# An antibody Fv against a Mesorhizobium DUF6894 protein

The surface covered by the binder combined a helical stretch, where charged side chains flanked hydrophobic ones, with neighbouring strands and acidic loops. It belonged to a DUF6894 domain-containing protein from an unclassified Mesorhizobium. All structures and binding outcomes described here were computed predictions, and none was measured.

Target sequence: MNRYFFDVYNSDGQVLDDDGQFFESRDRARAEALRILHDIARDEMPDRDLVKLTVKVRSDGGAQMFEASLILTSGWSA

Starting Fv: VH: EVQLLESGGGLVQPGGSLRLSCAASGFTKLILLESWVRQAPGKGLEWVSAISSKGGLIYYADSVKGRFTISRDNSKNTLYLQMNSLRAEDTAVYYCAKYSLPIWYWGQGTLVTVSS VL: DIQMTQSPSSLSASVGDRVTITCRASQSIDYYLNWYQQKPGKAPKLLIYAASSRPSGVPSRFSGSGSGTDFTLTISSLQPEDFATYYCQQDLWSYPLTFGQGTKVEIK

The predicted pose of the binder on its target:
């Protein structure tokens, strides 16, 4: 078991994880980050041409080991 | 510390209505999902309904669809379950549960008894 | 829907025994499985999340293993306070969320 920290950046700002959570592997921590990102994206209702959502995973030593973003861009065609 | 407190349970006749509330405090991380789970006397756990953090996604168990409505009030940090057309089989302890990375936190439950 | 089946439905064991409870999902849930302990009149208490992760404050005698469809909760040395009903729950965020039927553990 290793401890991982999940920082979330969404349309409202950022929520940093100062508690951390234990996972059996870094692959499981990565999978958790991705499902959080997808859940936030499904819940976000953008009303602008650019939206960026990000989840970052830090290890117990503080180093970032994983980052995933979903980016929505939209615009009328000329 | 995280605390979830349900209220609004009680005794009601079949066909009646109740509104359950769940007040939350102590969360320091993002709450992603909010849910109601019930347990009939002497029975197992049954999921009832869930709502996403911003309310854009709402789900119901087939057994309550069309009769129950989940909602939330962000200004009061409160989750609700409006229960209409209640039946005897809805008799249960109703738990509030909220997912805040990576686990579900649970309240202590509120009893709903539907009886003549 | 994903069906969760626990085995056994009940068991009796002595203090100090090793207890094993199994949970089977009707389709793969990877490792998105929680284990809960529930005592009469109380809310469920989380013991294990993500199949094998133990939250802070849960005694080390509780351990979880498995992935895919087959999962196991083990109590390495049963204590008097472990008399309870245990539930598995798929946490795939695929609705409906489903629980196993429960395993009642009785102390002889």
């Amino acid at each position: 078991m290793n401890r991982y920290f999940f920082d979330v950046y969404n349309s409202d700002g950022q929520v940093l994880d100062d508690d951390g959570q234990f996972f059996e592997s870094r692959d499981r921590a990565r999978a958790e980050a991705l499902r959080i990102l997808h859940d936030i994206a499904r819940d976000e209702m953008p009303d602008r041409d650019l939206v960026k959502l990000t989840v970052k995973v830090r290890s117990d030593g503080g180093a970032q080991m994983f980052e995933a973003s979903l980016i929505l861009t939209s615009g009328w065609s000329a | 510390e995280v605390q979830l407190l349900e209220s609004g349970g009680g005794l009601v006749q079949p066909g009646g209505s109740l509104r359950l509330s769940c007040a939350a405090s102590g969360f320091t991380k993002l709450i992603l999902l909010e849910s109601w789970v019930r347990q009939a006397p002497g029975k197992g756990l049954e999921w009832v309904s869930a709502i996403s953090s911003k309310g854009g996604l709402i789900y119901y168990a087939d057994s309550v669809k069309g009769r129950f409505t989940i909602s939330r009030d962000n200004s009061k940090n409160t989750l609700y379950l409006q229960m209409n057309s209640l039946r005897a089989e809805d008799t249960a302890v109703y738990y509030c549960a909220k997912y805040s990375l990576p686990i579900w936190y649970w309240g202590q439950g509120t009893l709903v008894t539907v009886s003549s | 829907d994903i069906q969760m089946t626990q085995s056994p439905s009940s068991l009796s064991a002595s203090v100090g025994d090793r207890v094993t409870i199994t949970c089977r999902a009707s389709q793969s849930i990877d490792y998105y499985l929680n284990w809960y302990q529930q005592k009469p009149g109380k809310a469920p208490k989380l013991l294990i999340y993500a199949a094998s992760s133990r939250p802070s404050g849960v005694p080390s005698r509780f351990s979880g293993s498995g992935s895919g469809t087959d999962f196991t909760l083990t109590i390495s040395s049963l204590q008097p306070e472990d008399f309870a009903t245990y539930y598995c729950q798929q946490d795939l965020w695929s609705y409906p969320l489903t629980f196993g039927q429960g395993t009642k553990v009785e102390i002889k």

Numbering ran sequentially along each chain. Binder residues are labelled heavy-chain or light-chain, and unlabelled contact partners belong to the target.

## The light chain at target R28 and R35

The first step combined heavy-chain G55F + light-chain Y31H. The glycine had grazed D43, and the tyrosine had rested against R28. The pair was inferior by the score to the starting Fv, which remained the working design. No reliable pose emerged, and neither change could be singled out.

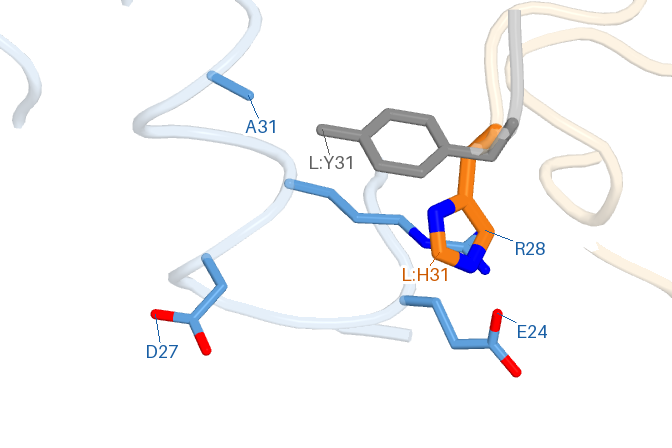
Light-chain Y31H overlaid on the earlier pose near target E24, D27, R28 and A31, with the old side chain gray, the new orange and the target blue. Only one of the repeated predictions is pictured each time, with dashes for its possible hydrogen bonds; only those that persist from model to model count as bonds in the text.

Light-chain L92I altered a leucine at the fringe of R35. The score was essentially unchanged, and the leucine stayed. Isoleucine made equally marginal contact, suggesting that branching mattered little here.

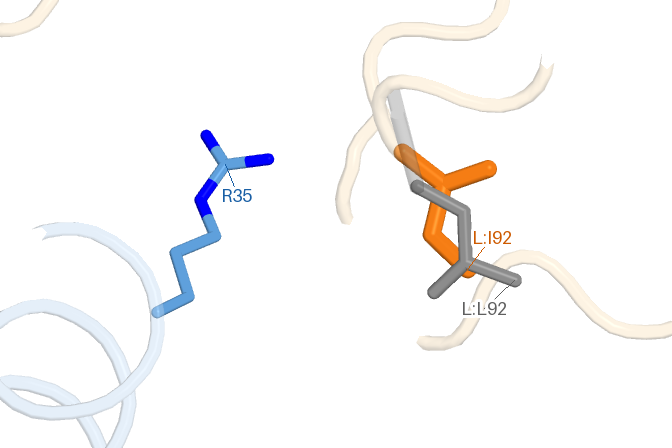
Light-chain L92I beside target R35.

Light-chain D91Q replaced an aspartate that held R35 through a salt bridge and a backbone hydrogen bond. The change was expected to hurt binding and was dropped. Its pose was uncertain, but a neutral amide cannot form a salt bridge, which plausibly explained the loss.

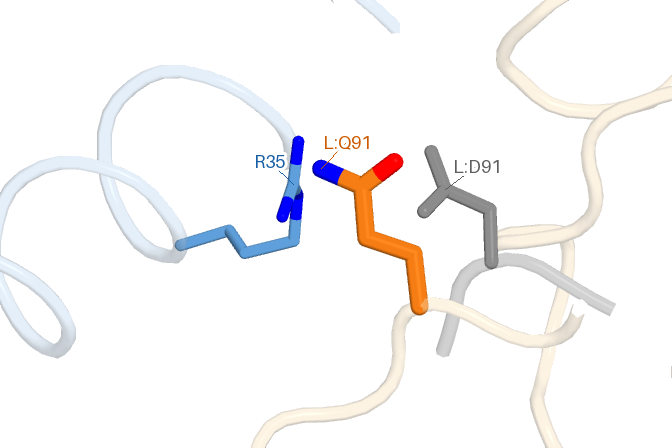
Light-chain D91Q beside target R35.

Light-chain Y31F removed the hydroxyl from the ring lying against R28. It was far superior by the score and gave the new working design. Phenylalanine kept that contact and also packed against A31. A wholly nonpolar ring probably suited the alanine's methyl group and the arginine's aliphatic stem better.

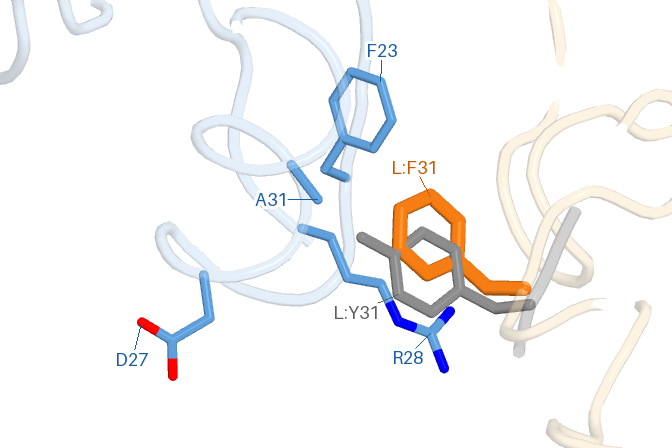
Light-chain Y31F among target F23, D27, R28 and A31.

## CDR-H2 and the edges of the site

Heavy-chain S52R enlarged a serine that lay against D43 and hydrogen-bonded to it. This was expected to hurt greatly and was discarded. The arginine formed salt bridges with D39 and D43, and heavy-chain K29 reached D19, but heavy-chain S53, K54 and G56 lost their backbone hydrogen bonds to D43. The long side chain apparently disturbed a close-fitting loop, at a cost the new charge pairs could not repay.

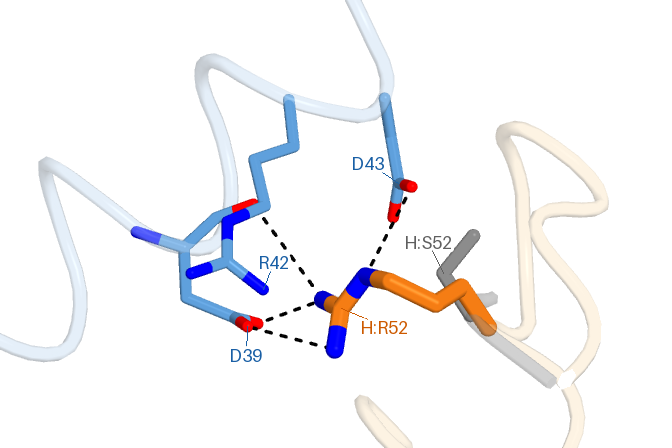
Heavy-chain S52R with target D39, R42 and D43.

Next came heavy-chain K29P + L32I with light-chain F31Y + R54A. In that order, the old residues had formed a salt bridge with D17, packed on I36 and I40, covered R28 and A31, and brushed F22. The combination was far inferior by the score and was set aside. No dependable pose was obtained, although undoing the favourable light-chain phenylalanine probably contributed.

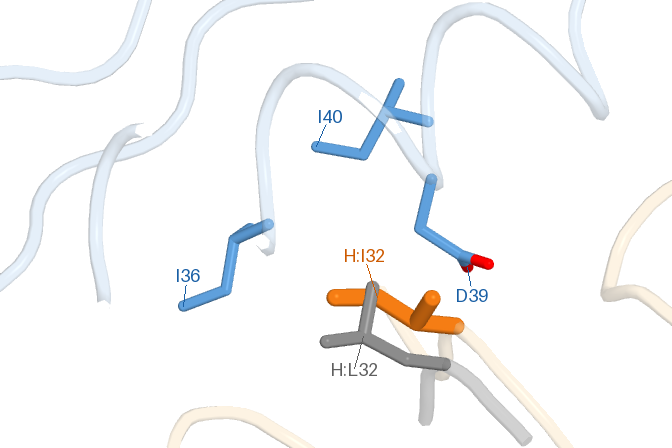
Heavy-chain L32I near target I36, D39 and I40.

Heavy-chain L30K + K54N + L57Y were tried with light-chain F31W. The leucines had contacted I40 and R42 respectively, the lysine had paired with D12 and E44 while gripping D43, and the phenylalanine had covered R28 and A31. Together the changes were expected to hurt severely and were not kept. The model could not place this variant confidently. Removing a charge from an acidic patch and adding one beside I40 were both possible causes.

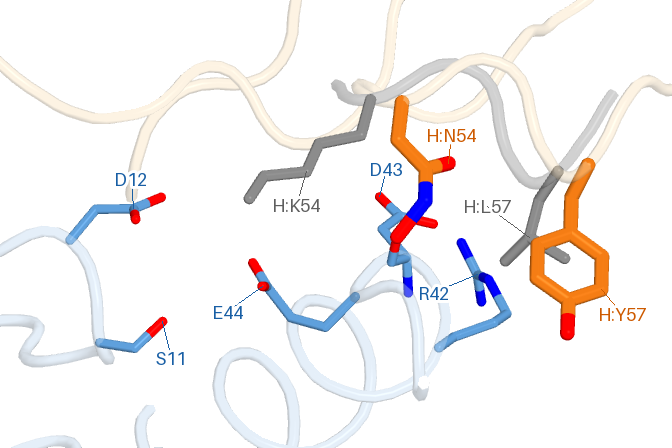
Heavy-chain K54N + L57Y with target S11, D12, R42, D43 and E44.

Another step joined heavy-chain G55R to light-chain S52L + S53M + R54I. The glycine and arginine had only skimmed D43 and F22, whereas the serines hydrogen-bonded to E24 and the F22 backbone, respectively. By the score, the working design remained far superior. The variant had no trustworthy pose, but its hydrophobic side chains could not have replaced the serine hydroxyls as bonding partners.

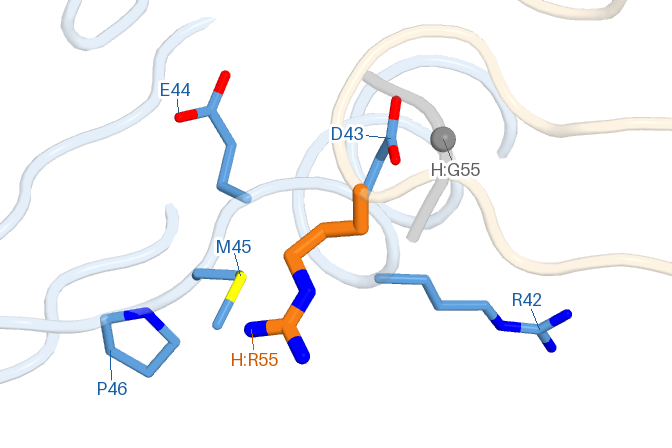
Heavy-chain G55R overlaid on the earlier pose beside target R42 to P46.

Heavy-chain K29L + K54R changed two lysines, the first salt-bridged to D17 and the second to D12 and E44. The pair was expected to help and entered the working design. The leucine still packed on D17, the arginine preserved the contacts with D12, D43 and E44, and heavy-chain S53 gained a side-chain hydrogen bond to D43. The D17 salt bridge thus seemed dispensable, and the broad guanidinium may have suited the acidic patch, though neither change was tested alone.

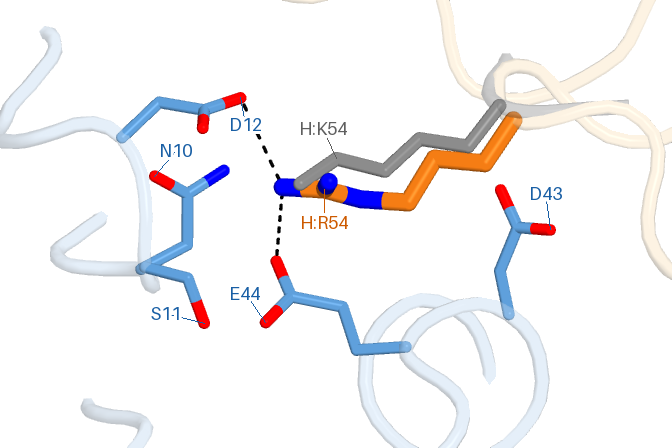
Heavy-chain K54R among target N10, S11, D12, D43 and E44.

## CDR-H1 and the light-chain loops

In light-chain F31G + R54G + D91N + L92Q, the phenylalanine had covered R28 and A31 and the aspartate had bound R35. The arginine had no stable partner, and the leucine only grazed R35. The set was far inferior by the score and was abandoned. No credible pose resulted, perhaps because both the ring and the negative charge were gone.

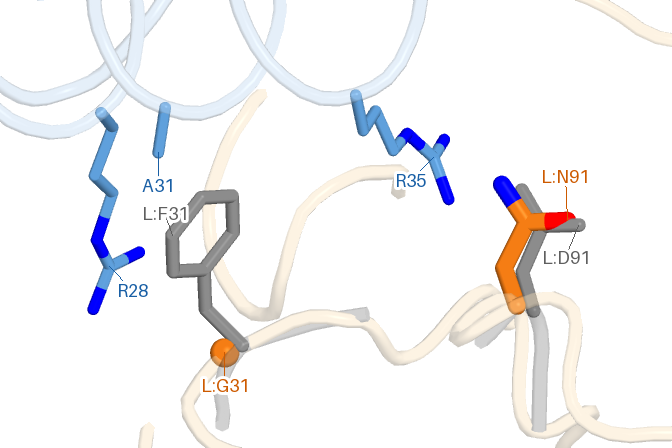
Light-chain D91N + F31G overlaid on the earlier pose near target R28, A31 and R35.

Heavy-chain L30F + L33I + L57F with light-chain F31L reshaped several hydrophobic side chains. The first leucine had lightly touched V8, N10 and V15, the second had skirted D39, the third had leaned on R42, and the phenylalanine had covered R28 and A31. The expected harm was large, so none was retained. Without a reliable pose the cause stayed open, but keeping these positions hydrophobic was evidently not enough.

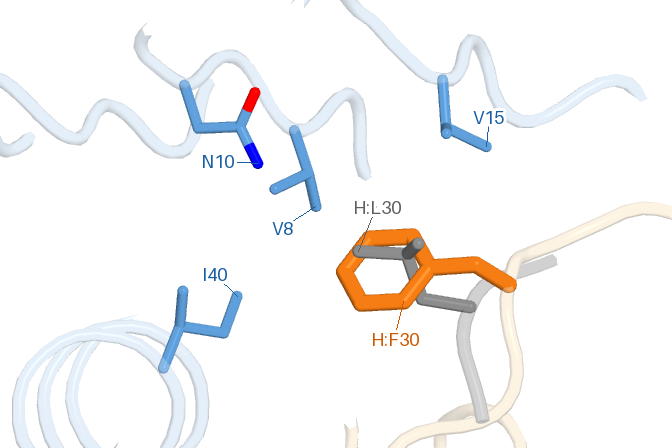
Heavy-chain L30F near target V8, N10, V15 and I40.

Heavy-chain T28L + light-chain Y32H replaced a threonine on the margin of V15 and D19 and a tyrosine lying against R35. This variant proved far inferior by the score, leaving the working design intact. Its placement was unresolved, though a smaller, more polar ring may have been a poorer partner for the arginine.

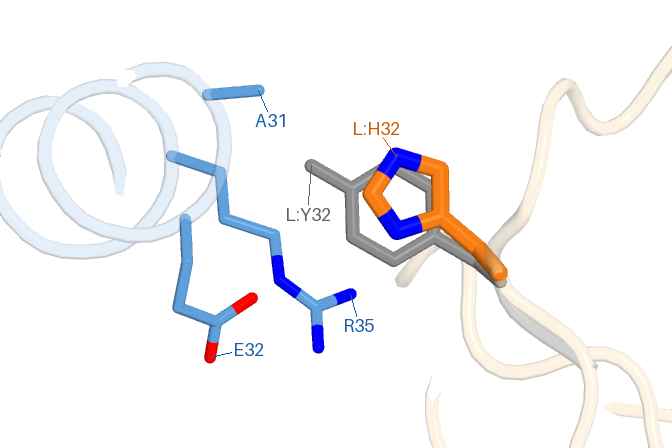
Light-chain Y32H overlaid on the earlier pose near target A31, E32 and R35.

## The loops around target D43 and the helical face

Heavy-chain G56S added a hydroxymethyl group to a residue then in slight contact with D43. It was expected neither to help nor to hurt and was not adopted. The serine bonded to the side chain and backbone of D43, while heavy-chain S53 lost its side-chain bond there, so gain and loss may have cancelled.

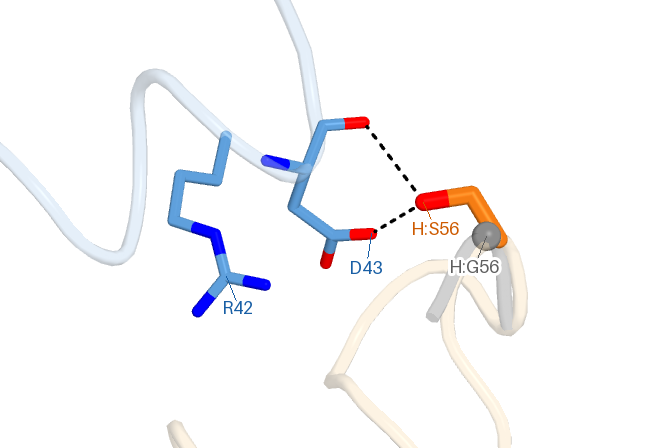
Heavy-chain G56S beside target R42 and D43.

The serine reappeared in heavy-chain S53G + G56S + Y99R + P102V. Previously, heavy-chain S53 had hydrogen-bonded to D43 and G56 had grazed it, while Y99 had bonded to E32 and R35 and P102 had packed on Q21 and F23. The set was superior by the score and became the working design. The glycine kept a backbone bond to D43, the serine added its own bonds, the arginine paired with D39, and the valine packed on I36.

Nearby contacts also shifted. Heavy-chain L29 reached D19, heavy-chain I103 met Q21 and light-chain Y32 met E32, while heavy-chain L32 left I36 and heavy-chain L101 left F6 and Q21. Since the serine alone had been neutral, the gain probably required other members of the set, perhaps by matching charge at D39 and nonpolar surface at I36.

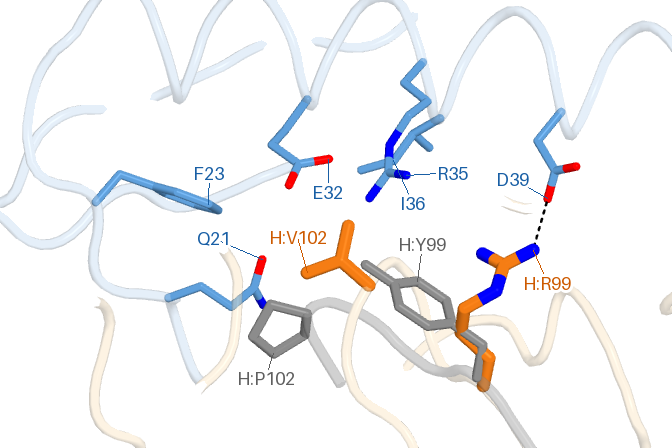
Heavy-chain P102V + Y99R among target Q21, F23, E32, R35, I36 and D39.

Heavy-chain L29K + L32P were then combined with light-chain F31Y + W93T. The leucines had packed on D17 and D19 and on I40, respectively, the phenylalanine on R28 and A31, and the tryptophan across R35, I36 and D39. The combination was expected to hurt greatly and was rejected. The lysine gained a salt bridge to D19, but the proline lost I40, the tyrosine lost A31, and the threonine made no lasting contact. Heavy-chain R54 and R99 also lay near the like charges of target R48 and R35. Lost packing, possibly compounded by repulsion, seemed to outweigh the new ion pair.

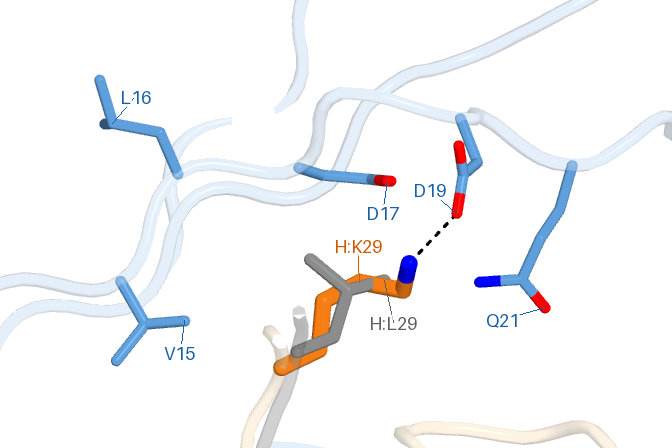
Heavy-chain L29K with target V15, L16, D17, D19 and Q21.

Heavy-chain L32V was tried with light-chain Y32L + Y49H + S56L. The leucine had packed on I40, the first tyrosine on E32 and R35, and the second along Q21 to F23, bonding to the F22 backbone. The serine had brushed R3 and F22. The variant was inferior by the score and was not carried forward. Light-chain L56 now packed on R3 and F22, but heavy-chain V32 scarcely reached I40, light-chain L32 kept only R35, and light-chain H49 only bonded to Q21. Heavy-chain L30 moved from V8 and V15 to I40, and heavy-chain R99 neared R35. Smaller central side chains probably surrendered more than the edge contact supplied.

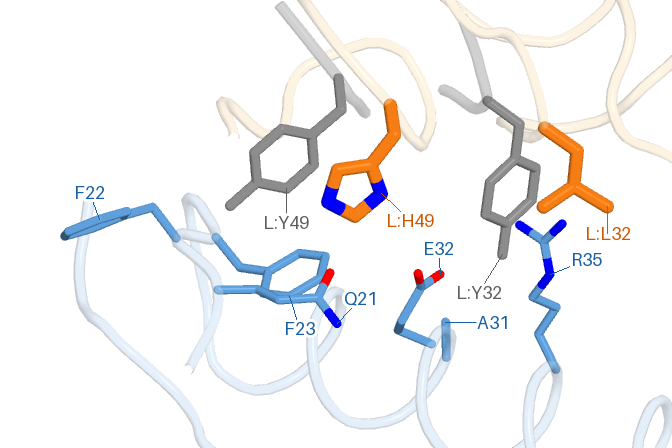
Light-chain Y49H + Y32L with target Q21, F22, F23, A31, E32 and R35.

## The interface as a whole

The best design carried heavy-chain K29L + S53G + K54R + G56S + Y99R + P102V and light-chain Y31F. It was far superior to the start by the score, and its interface was predicted with confidence.

Final Fv: VH: EVQLLESGGGLVQPGGSLRLSCAASGFTLLILLESWVRQAPGKGLEWVSAISGRGSLIYYADSVKGRFTISRDNSKNTLYLQMNSLRAEDTAVYYCAKRSLVIWYWGQGTLVTVSS VL: DIQMTQSPSSLSASVGDRVTITCRASQSIDFYLNWYQQKPGKAPKLLIYAASSRPSGVPSRFSGSGSGTDFTLTISSLQPEDFATYYCQQDLWSYPLTFGQGTKVEIK

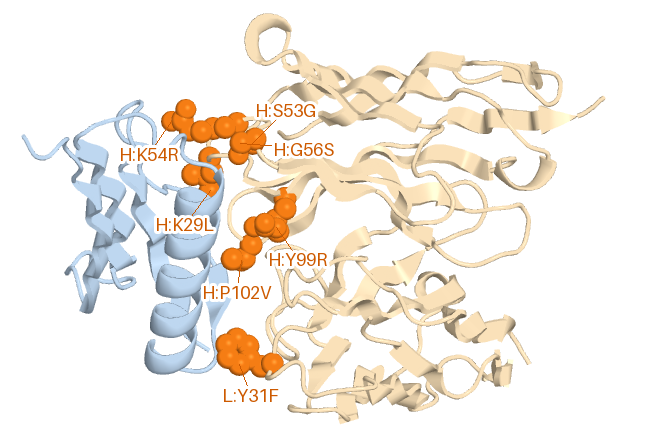
The final complex, with the target pale blue, the binder pale orange and side chains differing from the start as orange spheres.

The predictions favoured phenylalanine at light-chain 31 over R28 and A31, an acid at light-chain 91 against R35, and a small residue at heavy-chain 52 that let CDR-H2 bond closely to D43. These preferences rested on single changes.

Combined changes gave weaker support for arginines at heavy-chain 54, facing D12 and E44, and 99, facing D39. They also pointed to aliphatic side chains at heavy-chain 29, 32 and 102, against D17, I40 and I36, and to large aromatics at light-chain 32 and 93 along the helical face and 49 along Q21 to F23. The predictions argued against crowding the D43 loop, neutralising the partner of R35, shrinking those aromatics, or trading close packing for an extra salt bridge.